# Mutating a minibinder against ClpS

The target is the ATP-dependent Clp protease adapter protein ClpS from Actinomycetota: MKAHKETSAGVVMSSPMATPELDEAIEVDVATSENLPWMCIVWDDPVNLMSYVSYVFQTVLGYDKKRANELMMQVHTEGKAAVSSGERDKVEADVKKLQVAGLWATMQQAG

The starting design is an 86-residue minibinder: MSDEEYKKLSLKELEELVEEMRIAYPLQKGFLDEVEADLKEKKAAGDKDYLSAKKDAEQLKRELEAFGKKLKRVEKIRDEKRAAAQ

Co-folded model of the target and the binder:
């Protein structure tokens, strides 16, 4: 009944024309694109002291002092740093917390 | 940023910069206050990290003092541009 029609039309066609595999690959590509990690980017902002930026990275993002200083120096010397990454909701929360602390923060999907 | 670079900013950009700096200053002053409180605790406890922490606190204090001076310079430039626009 359902296996008869589904096998003939949907599943069996997965090989012909490579369309079903292409459809699955397309869905995998879309899911892969949607599942790519997001990045939280902090940009150099002349209103923020370097020591304050490092403090915010420690307190908001939970880094130790050494790692926070490394990221802060990257912001200072390179103009920006990717300071966290992960699922969209997690990174969005990080961006909002950093913005509340007065940092220039944005997000973008890794690619 | 030098005074010449600030003078290139529009009045609107200078007003926004002054506002941003005035918001940022008390946040960063609060951070310095926390660092100084921790430093007093380390001194009282005989913490071996006291001298290192003192050096860090002195640097932060110098940075904040420089920030305050920069804010005054930016405000002066903004005021001069505001007057020239009248």
């Amino acid at each position: 009944m359902k296996a008869h029609k589904e096998t003939s039309a949907g599943v069996v066609m997965s090989s012909p024309m490579a369309t079903p595999e292409l459809d699955e690959a397309i869905e995998v590509d879309v899911a892969t694109s949607e599942n790519l990690p997001w990045m939280c980017i902090v940009w150099d902002d002349p209103v923020n002291l370097m020591s304050y930026v490092s403090y915010v990275f420690q307190t908001v993002l939970g880094y130790d002092k050494k790692r926070a200083n490394e990221l802060m120096m990257q912001v200072h010397t390179e103009g920006k740093a990717a300071v966290s990454s992960g699922e969209r909701d997690k990174v969005e929360a990080d961006v909002k917390k950093l913005q509340v602390a007065g940092l220039w923060a944005t997000m973008q999907q890794a690619g | 940023m030098s005074d010449e670079e600030y003078k290139k900013l529009s009045l609107k950009e200078l007003e926004e910069l002054v506002e941003e700096m005035r918001i940022a200053y008390p946040l960063q002053k609060g951070f310095l206050d926390e660092v100084e409180a921790d430093l007093k605790e380390k001194k009282a406890a005989g913490d071996k990290d006291y001298l290192s922490a003192k050096k860090d606190a002195e640097q932060l204090k110098r940075e904040l003092e420089a920030f305050g001076k920069k804010l005054k310079r930016v405000e002066k430039i903004r005021d001069e541009k505001r007057a020239a626009a009248q």

The site on ClpS combines a loop carrying Asp45, Val47, Asn48 and Leu49 with a helical surface carrying Ser51, Tyr52, Tyr55, Val56 and Lys65. The binder meets it with helices 2 and 3. Every structure and binding outcome here comes from computation rather than experiment. Each mutant is made from, and compared with, the best design so far, called the template.

## E63V

To begin with a basic question, what does E63V do to affinity?

Prediction: It reduces it greatly. Glu63, on binder helix 3, rests against target Leu49 and hydrogen-bonds to Ser51. With valine, no reliable binding pose emerges, perhaps because this short, nonpolar side chain cannot accept a bond from the serine hydroxyl.

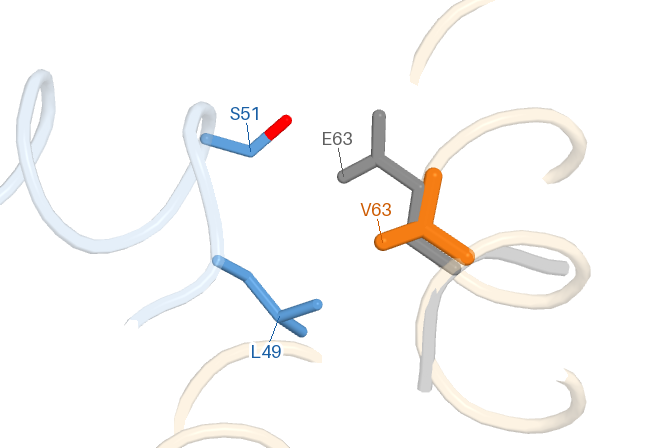
E63V overlaid on the template's pose, with the old side chain gray, the new one orange, and target Leu49 and Ser51 blue. These views use one predicted model apiece and draw its polar contacts as dashes; a bond that most other predictions lack is treated as absent in the text.

## L64A

Does L64A sacrifice binding strength?

Prediction: Yes, a great deal. Leu64, on binder helix 3, makes a hydrophobic contact with target Leu49, and the alanine mutant cannot be placed with confidence. A methyl group is probably too small to cover the same surface.

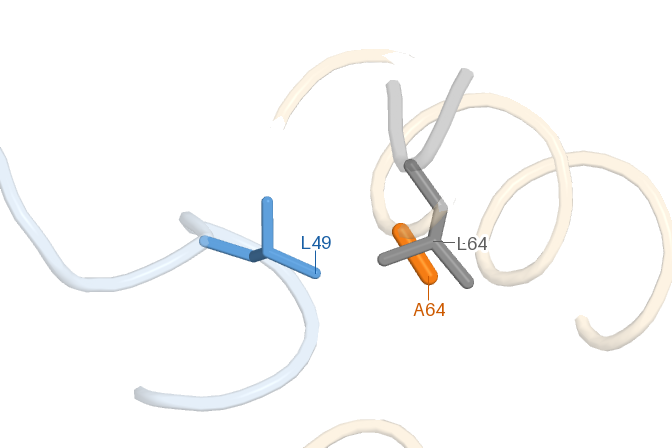
L64A beside target Leu49.

## Q28V

Should we worry that Q28V might wreck binding?

Prediction: Yes, binding should worsen sharply. Gln28, on binder helix 2, hydrogen-bonds to the backbone of target Val47 and Leu49 while lying against Leu49 and Tyr52. Valine lacks both the reach and the amide for this, which may explain why the mutant's pose is uncertain.

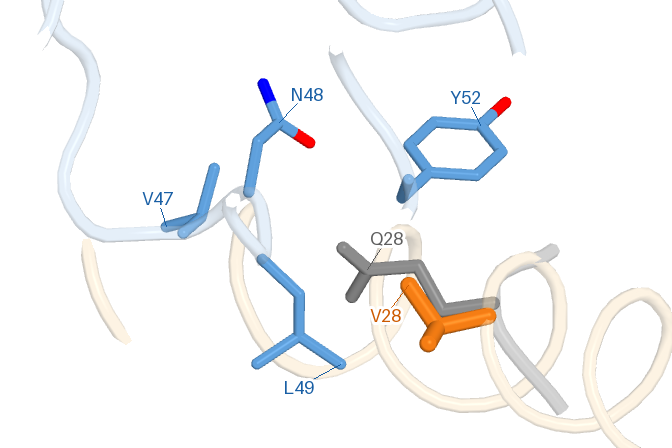
Q28V overlaid on the template's pose, with target Val47, Asn48, Leu49 and Tyr52.

## F31M

Which direction does binding move with F31M?

Prediction: Upward, by a wide margin. Phe31, on binder helix 2, touches target Ser51, Tyr52 and Tyr55. Methionine keeps the tyrosine contacts and gives up the serine, so its flexible hydrophobic chain may fit against the tyrosines more comfortably than a rigid ring. This mutant becomes the template.

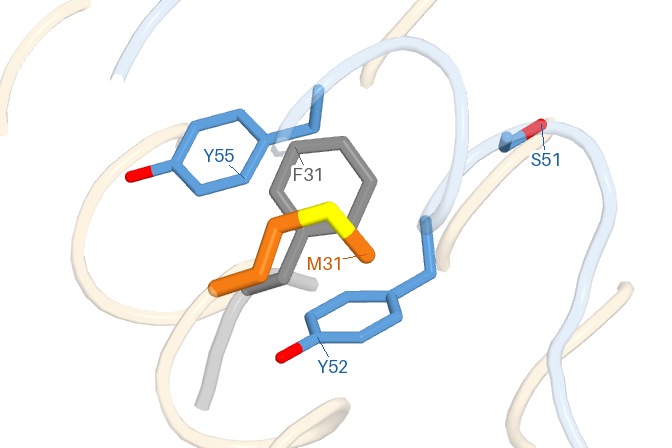
F31M with target Ser51, Tyr52 and Tyr55.

## A24S

What does A24S do to affinity for the target?

Prediction: It reduces it. Ala24, on binder helix 2, sits against target Val47. Serine keeps that contact and adds hydrogen bonds to target Asn48 and the Val47 backbone. A hydroxyl must shed water to enter an interface, and the new bonds may not repay that cost.

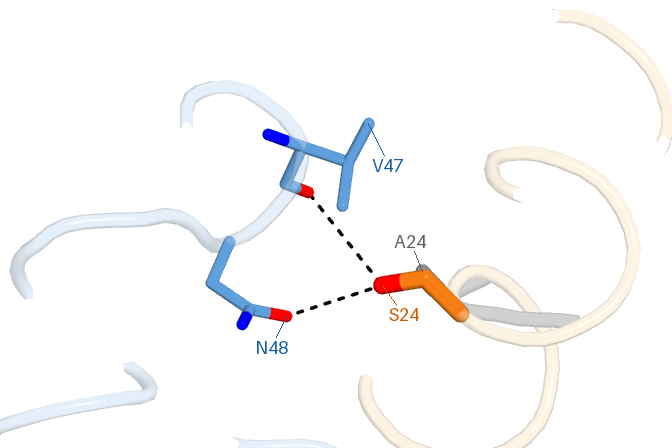
A24S next to target Val47 and Asn48.

## Q28R

Does Q28R give up binding strength?

Prediction: Yes, the loss is large. In this template, binder Gln28 bonds to the backbone of target Leu49 and nestles against Leu49 and Tyr52. Arginine yields no dependable pose. Although it can donate hydrogen bonds, its length and charge probably suit this spot poorly.

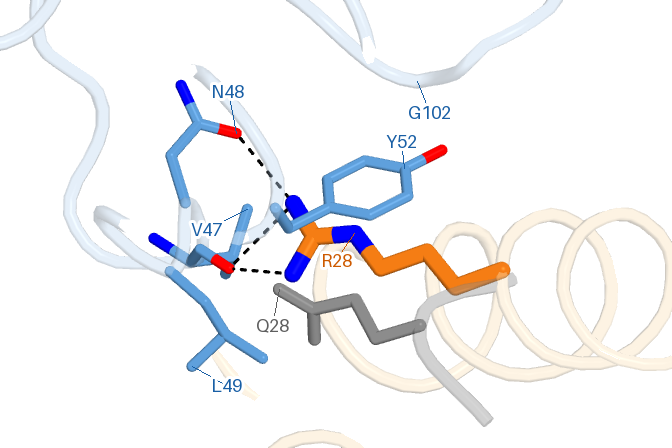
Q28R among target Val47, Asn48, Leu49, Tyr52 and Gly102.

## P26G

Is there reason to fear that P26G ruins binding?

Prediction: No, it should enhance it greatly. Neither proline nor glycine at this position in binder helix 2 keeps a steady contact with ClpS, although binder Glu20 now settles against target Val47. Proline distorts helices, so removing it may let this one sit better, but the contacts alone do not explain so large a gain. The template is now F31M+P26G.

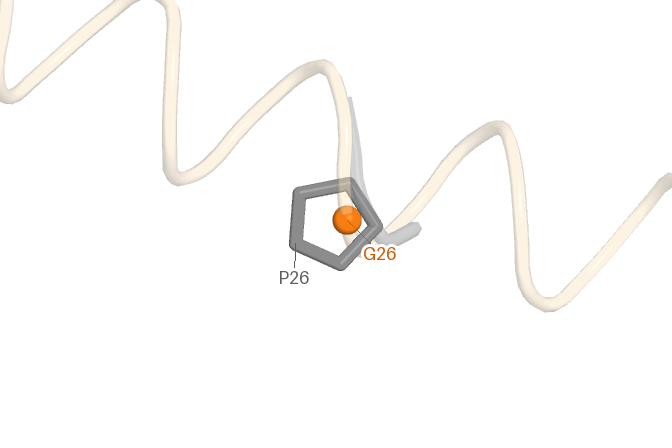
P26G, with no target residue near enough to be drawn.

## Q28F

Which way does binding go with Q28F?

Prediction: Steeply downward. The ring lies against target Asn48, Leu49 and Tyr52 but cannot make glutamine's hydrogen bonds to the loop backbone, a likely cause of the drop. Binder Leu27 and Glu34 gain contacts with the target's tyrosines, while binder Ala24, Ser52 and Ala57 lose theirs with target Val47, Lys65 and Tyr55, respectively.

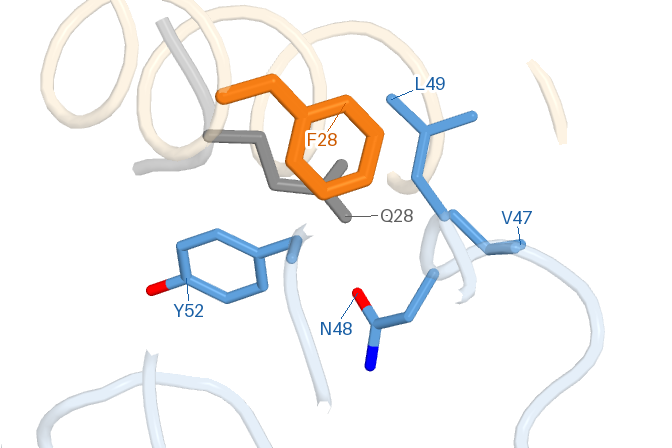
Q28F with target Val47, Asn48, Leu49 and Tyr52.

## E20M

What happens to affinity with E20M?

Prediction: It falls a long way. Glu20, on binder helix 2, touches target Val47 and lies near the similarly negative Asp45. Methionine removes that charge pairing and still touches Val47. However, binder Gln28, Ser52 and Ala57 lose hydrogen bonds to target Val47, Lys65 and Tyr55, respectively, suggesting that the wider interface is disturbed.

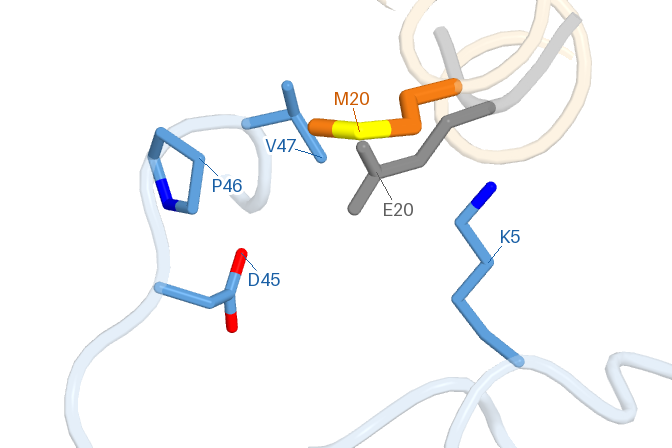
E20M with target Lys5, Asp45, Pro46 and Val47.

## L17Y

Does L17Y cost binding strength?

Prediction: Yes, the cost is heavy. Leu17, on binder helix 2, has no lasting target contact. Tyrosine reaches target Val47, and binder Glu34 gains a hydrogen bond to target Tyr55. Yet binder Glu20 leaves target Val47 and Asp45, and binder Val35 leaves Tyr55, so the ring may win its contact by displacing better ones.

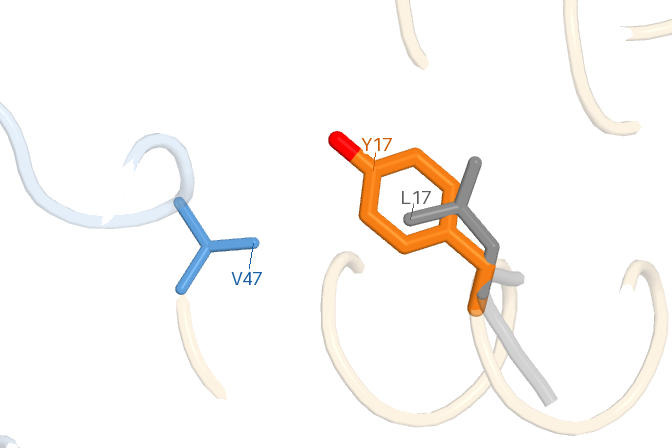
L17Y beside target Val47.

## E20R

Should we be concerned that E20R might spoil binding?

Prediction: Yes, binding is expected to worsen. Arginine turns the like-charge pairing with target Asp45 into a salt bridge and stays against Val47, while binder Glu34 gains a bond to target Tyr55. Binder Ser52, Ala57 and Leu60, though, lose contacts with target Lys65, Tyr55 and Ser51, respectively. These distant losses apparently outweigh the local attraction.

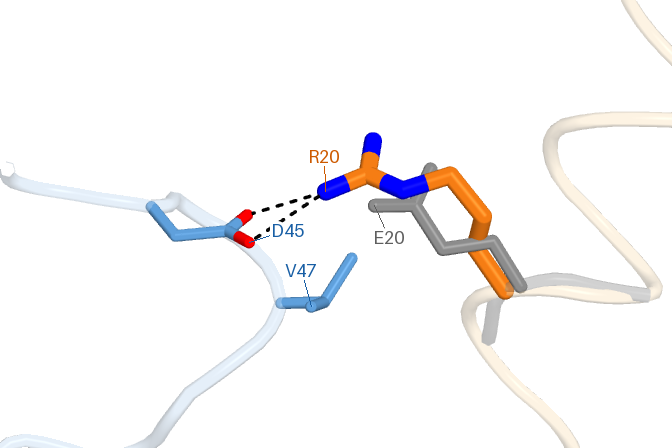
E20R with target Asp45 and Val47.

## F67H

In which direction does F67H move binding?

Prediction: Far downward. Phe67, on binder helix 3, covers target Val47 and Leu49. Histidine touches both and adds a hydrogen bond to the Val47 backbone, but binder Glu20 drifts from the target loop and binder Ser52 loses target Lys65. This hydrophobic patch seems to prefer the larger, less polar ring.

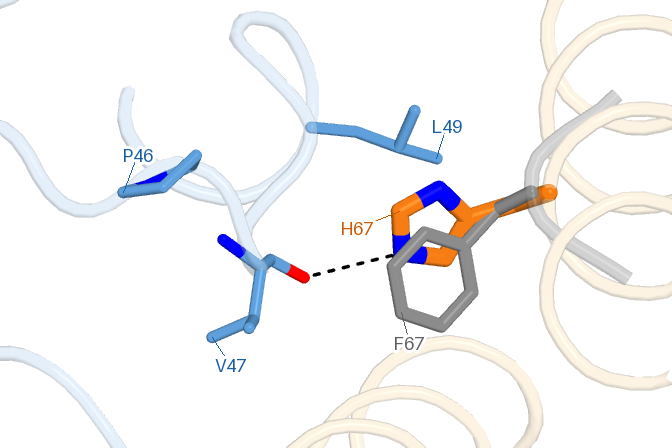
F67H near target Pro46, Val47 and Leu49.

## E20L

How does E20L affect affinity?

Prediction: It lowers it sharply. Leucine removes the negative charge near target Asp45 but only grazes Val47. Binder Gln28 and Ala57 lose hydrogen bonds to target Val47 and Tyr55, respectively, and binder Leu60 parts from target Tyr52. As with methionine and arginine, replacing this glutamate appears to unsettle contacts elsewhere.

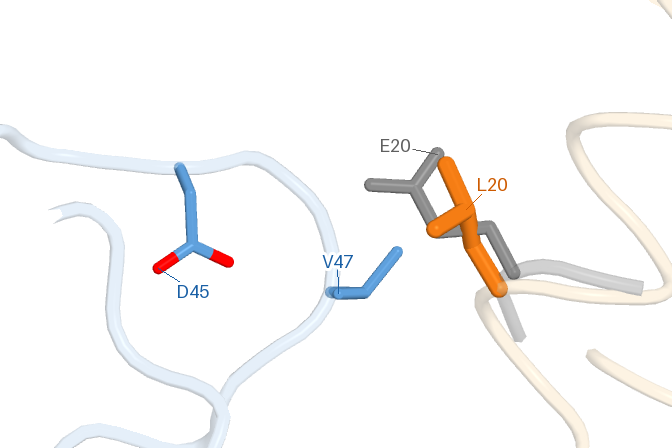
E20L with target Asp45 and Val47.

## E63F

Is binding strength sacrificed with E63F?

Prediction: Yes, severely. In the current template, binder Glu63 lies against target Leu49 and Ser51 and bonds to both the backbone and the side chain of that serine. Phenylalanine leaves the pose unresolved, which suggests that hydrophobic bulk cannot stand in for those bonds.

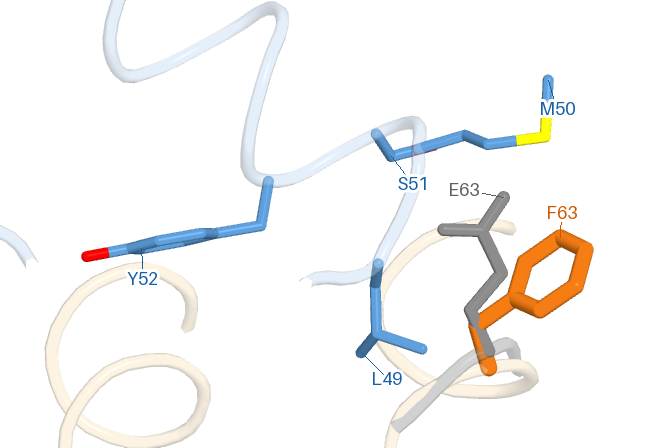
E63F overlaid on the template's pose, with target Leu49, Met50, Ser51 and Tyr52.

## E63H

Ought we to worry about binding with E63H?

Prediction: Yes, it should be much weaker. Histidine can form hydrogen bonds, yet this mutant also lacks a trustworthy pose. Taken with valine and phenylalanine, it suggests that target Ser51 favors the particular reach and geometry of glutamate's carboxylate.

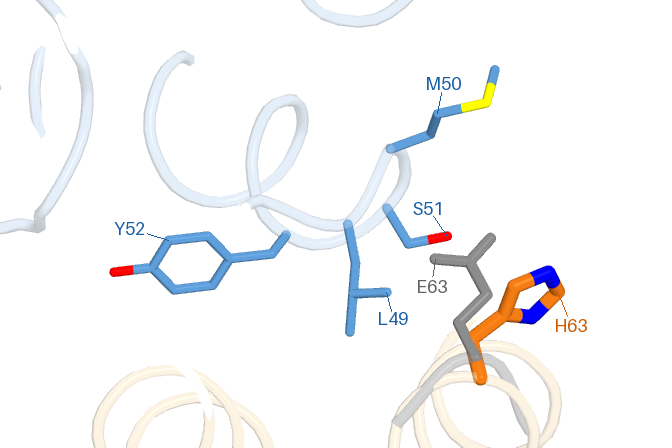
E63H overlaid on the template's pose, with target Leu49, Met50, Ser51 and Tyr52.

## M31F

Where does binding move with M31F?

Prediction: Downward, and by a lot. Binder Met31 now touches target Tyr52, Tyr55 and Val56. With phenylalanine restored, the binder adopts a different pose, in which this residue contacts target Leu49, Ser51, Tyr52 and Tyr55 and bonds through its backbone to Tyr55. Methionine's predicted advantage thus holds with P26G present, again perhaps through a more adaptable fit.

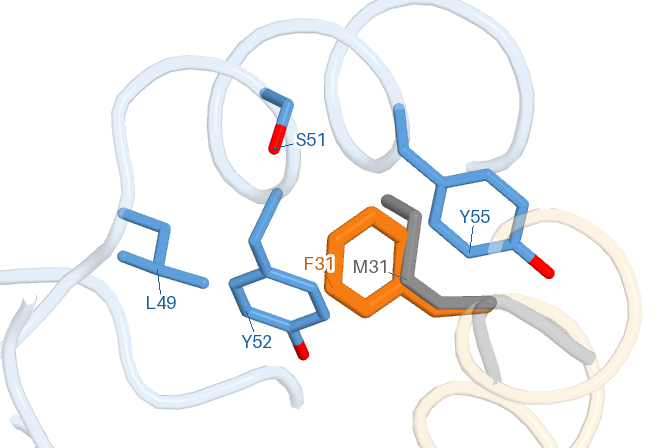
M31F with the template overlaid on the new pose, showing target Leu49, Ser51, Tyr52 and Tyr55.

## L60W

What does L60W do to affinity?

Prediction: It reduces it. Leu60, on binder helix 3, rests on target Ser51, Tyr52 and Tyr55, as does tryptophan. However, target Tyr55 loses its contact with binder Met31 and its hydrogen bond to the backbone of binder Ala57. The bulky indole probably crowds its neighbors.

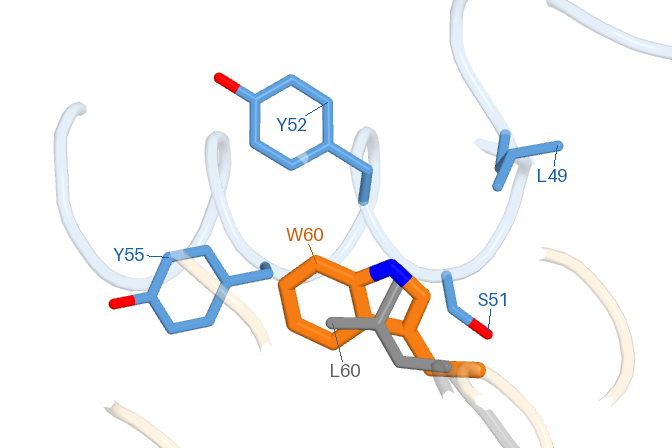
L60W with target Leu49, Ser51, Tyr52 and Tyr55.

## What ClpS wants from a binder

The best design overall is F31M+P26G, which has a confidently modelled interface and is predicted to bind far better than the start: MSDEEYKKLSLKELEELVEEMRIAYGLQKGMLDEVEADLKEKKAAGDKDYLSAKKDAEQLKRELEAFGKKLKRVEKIRDEKRAAAQ

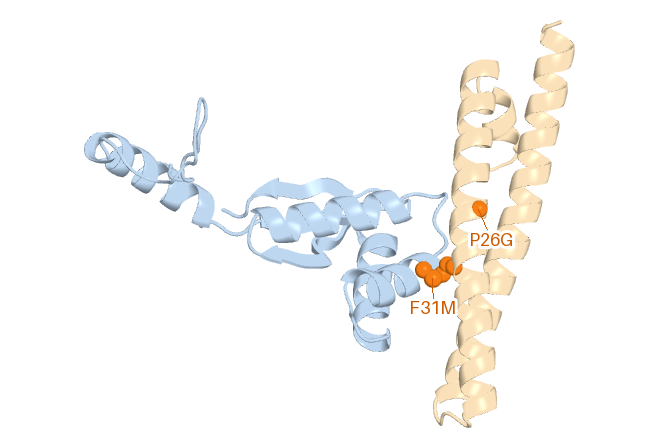
The final complex, with ClpS pale blue, the binder pale orange, and the changes from F31M+P26G as orange spheres.

The predictions favor hydrophobic cover anchored by well-placed hydrogen bonds. The binder's polar anchors are Gln28, whose neutral amide meets the target loop's backbone, and Glu63, whose carboxylate meets target Ser51. Every replacement tried at either position fares far worse.

Around target Val47 and Leu49, the favored binder side chains are nonpolar: small Ala24, larger Leu64 and aromatic Phe67. Against target Tyr52 and Tyr55, binder Met31 and Leu60 do better than the aromatics tried there. Binder Val35 and Ala57 also meet target Tyr55, and binder Ser52 and Asp56 meet target Lys65, though no mutant tests these directly. On binder helix 2, the predictions prefer glycine to proline at position 26, and glutamate at position 20 despite the nearby like charge.

They argue against crowding the site with bigger rings or making its hydrophobic contacts polar. A new hydrogen bond or salt bridge is no assurance of better predicted binding, so each needs weighing against what the rest of the interface gives up.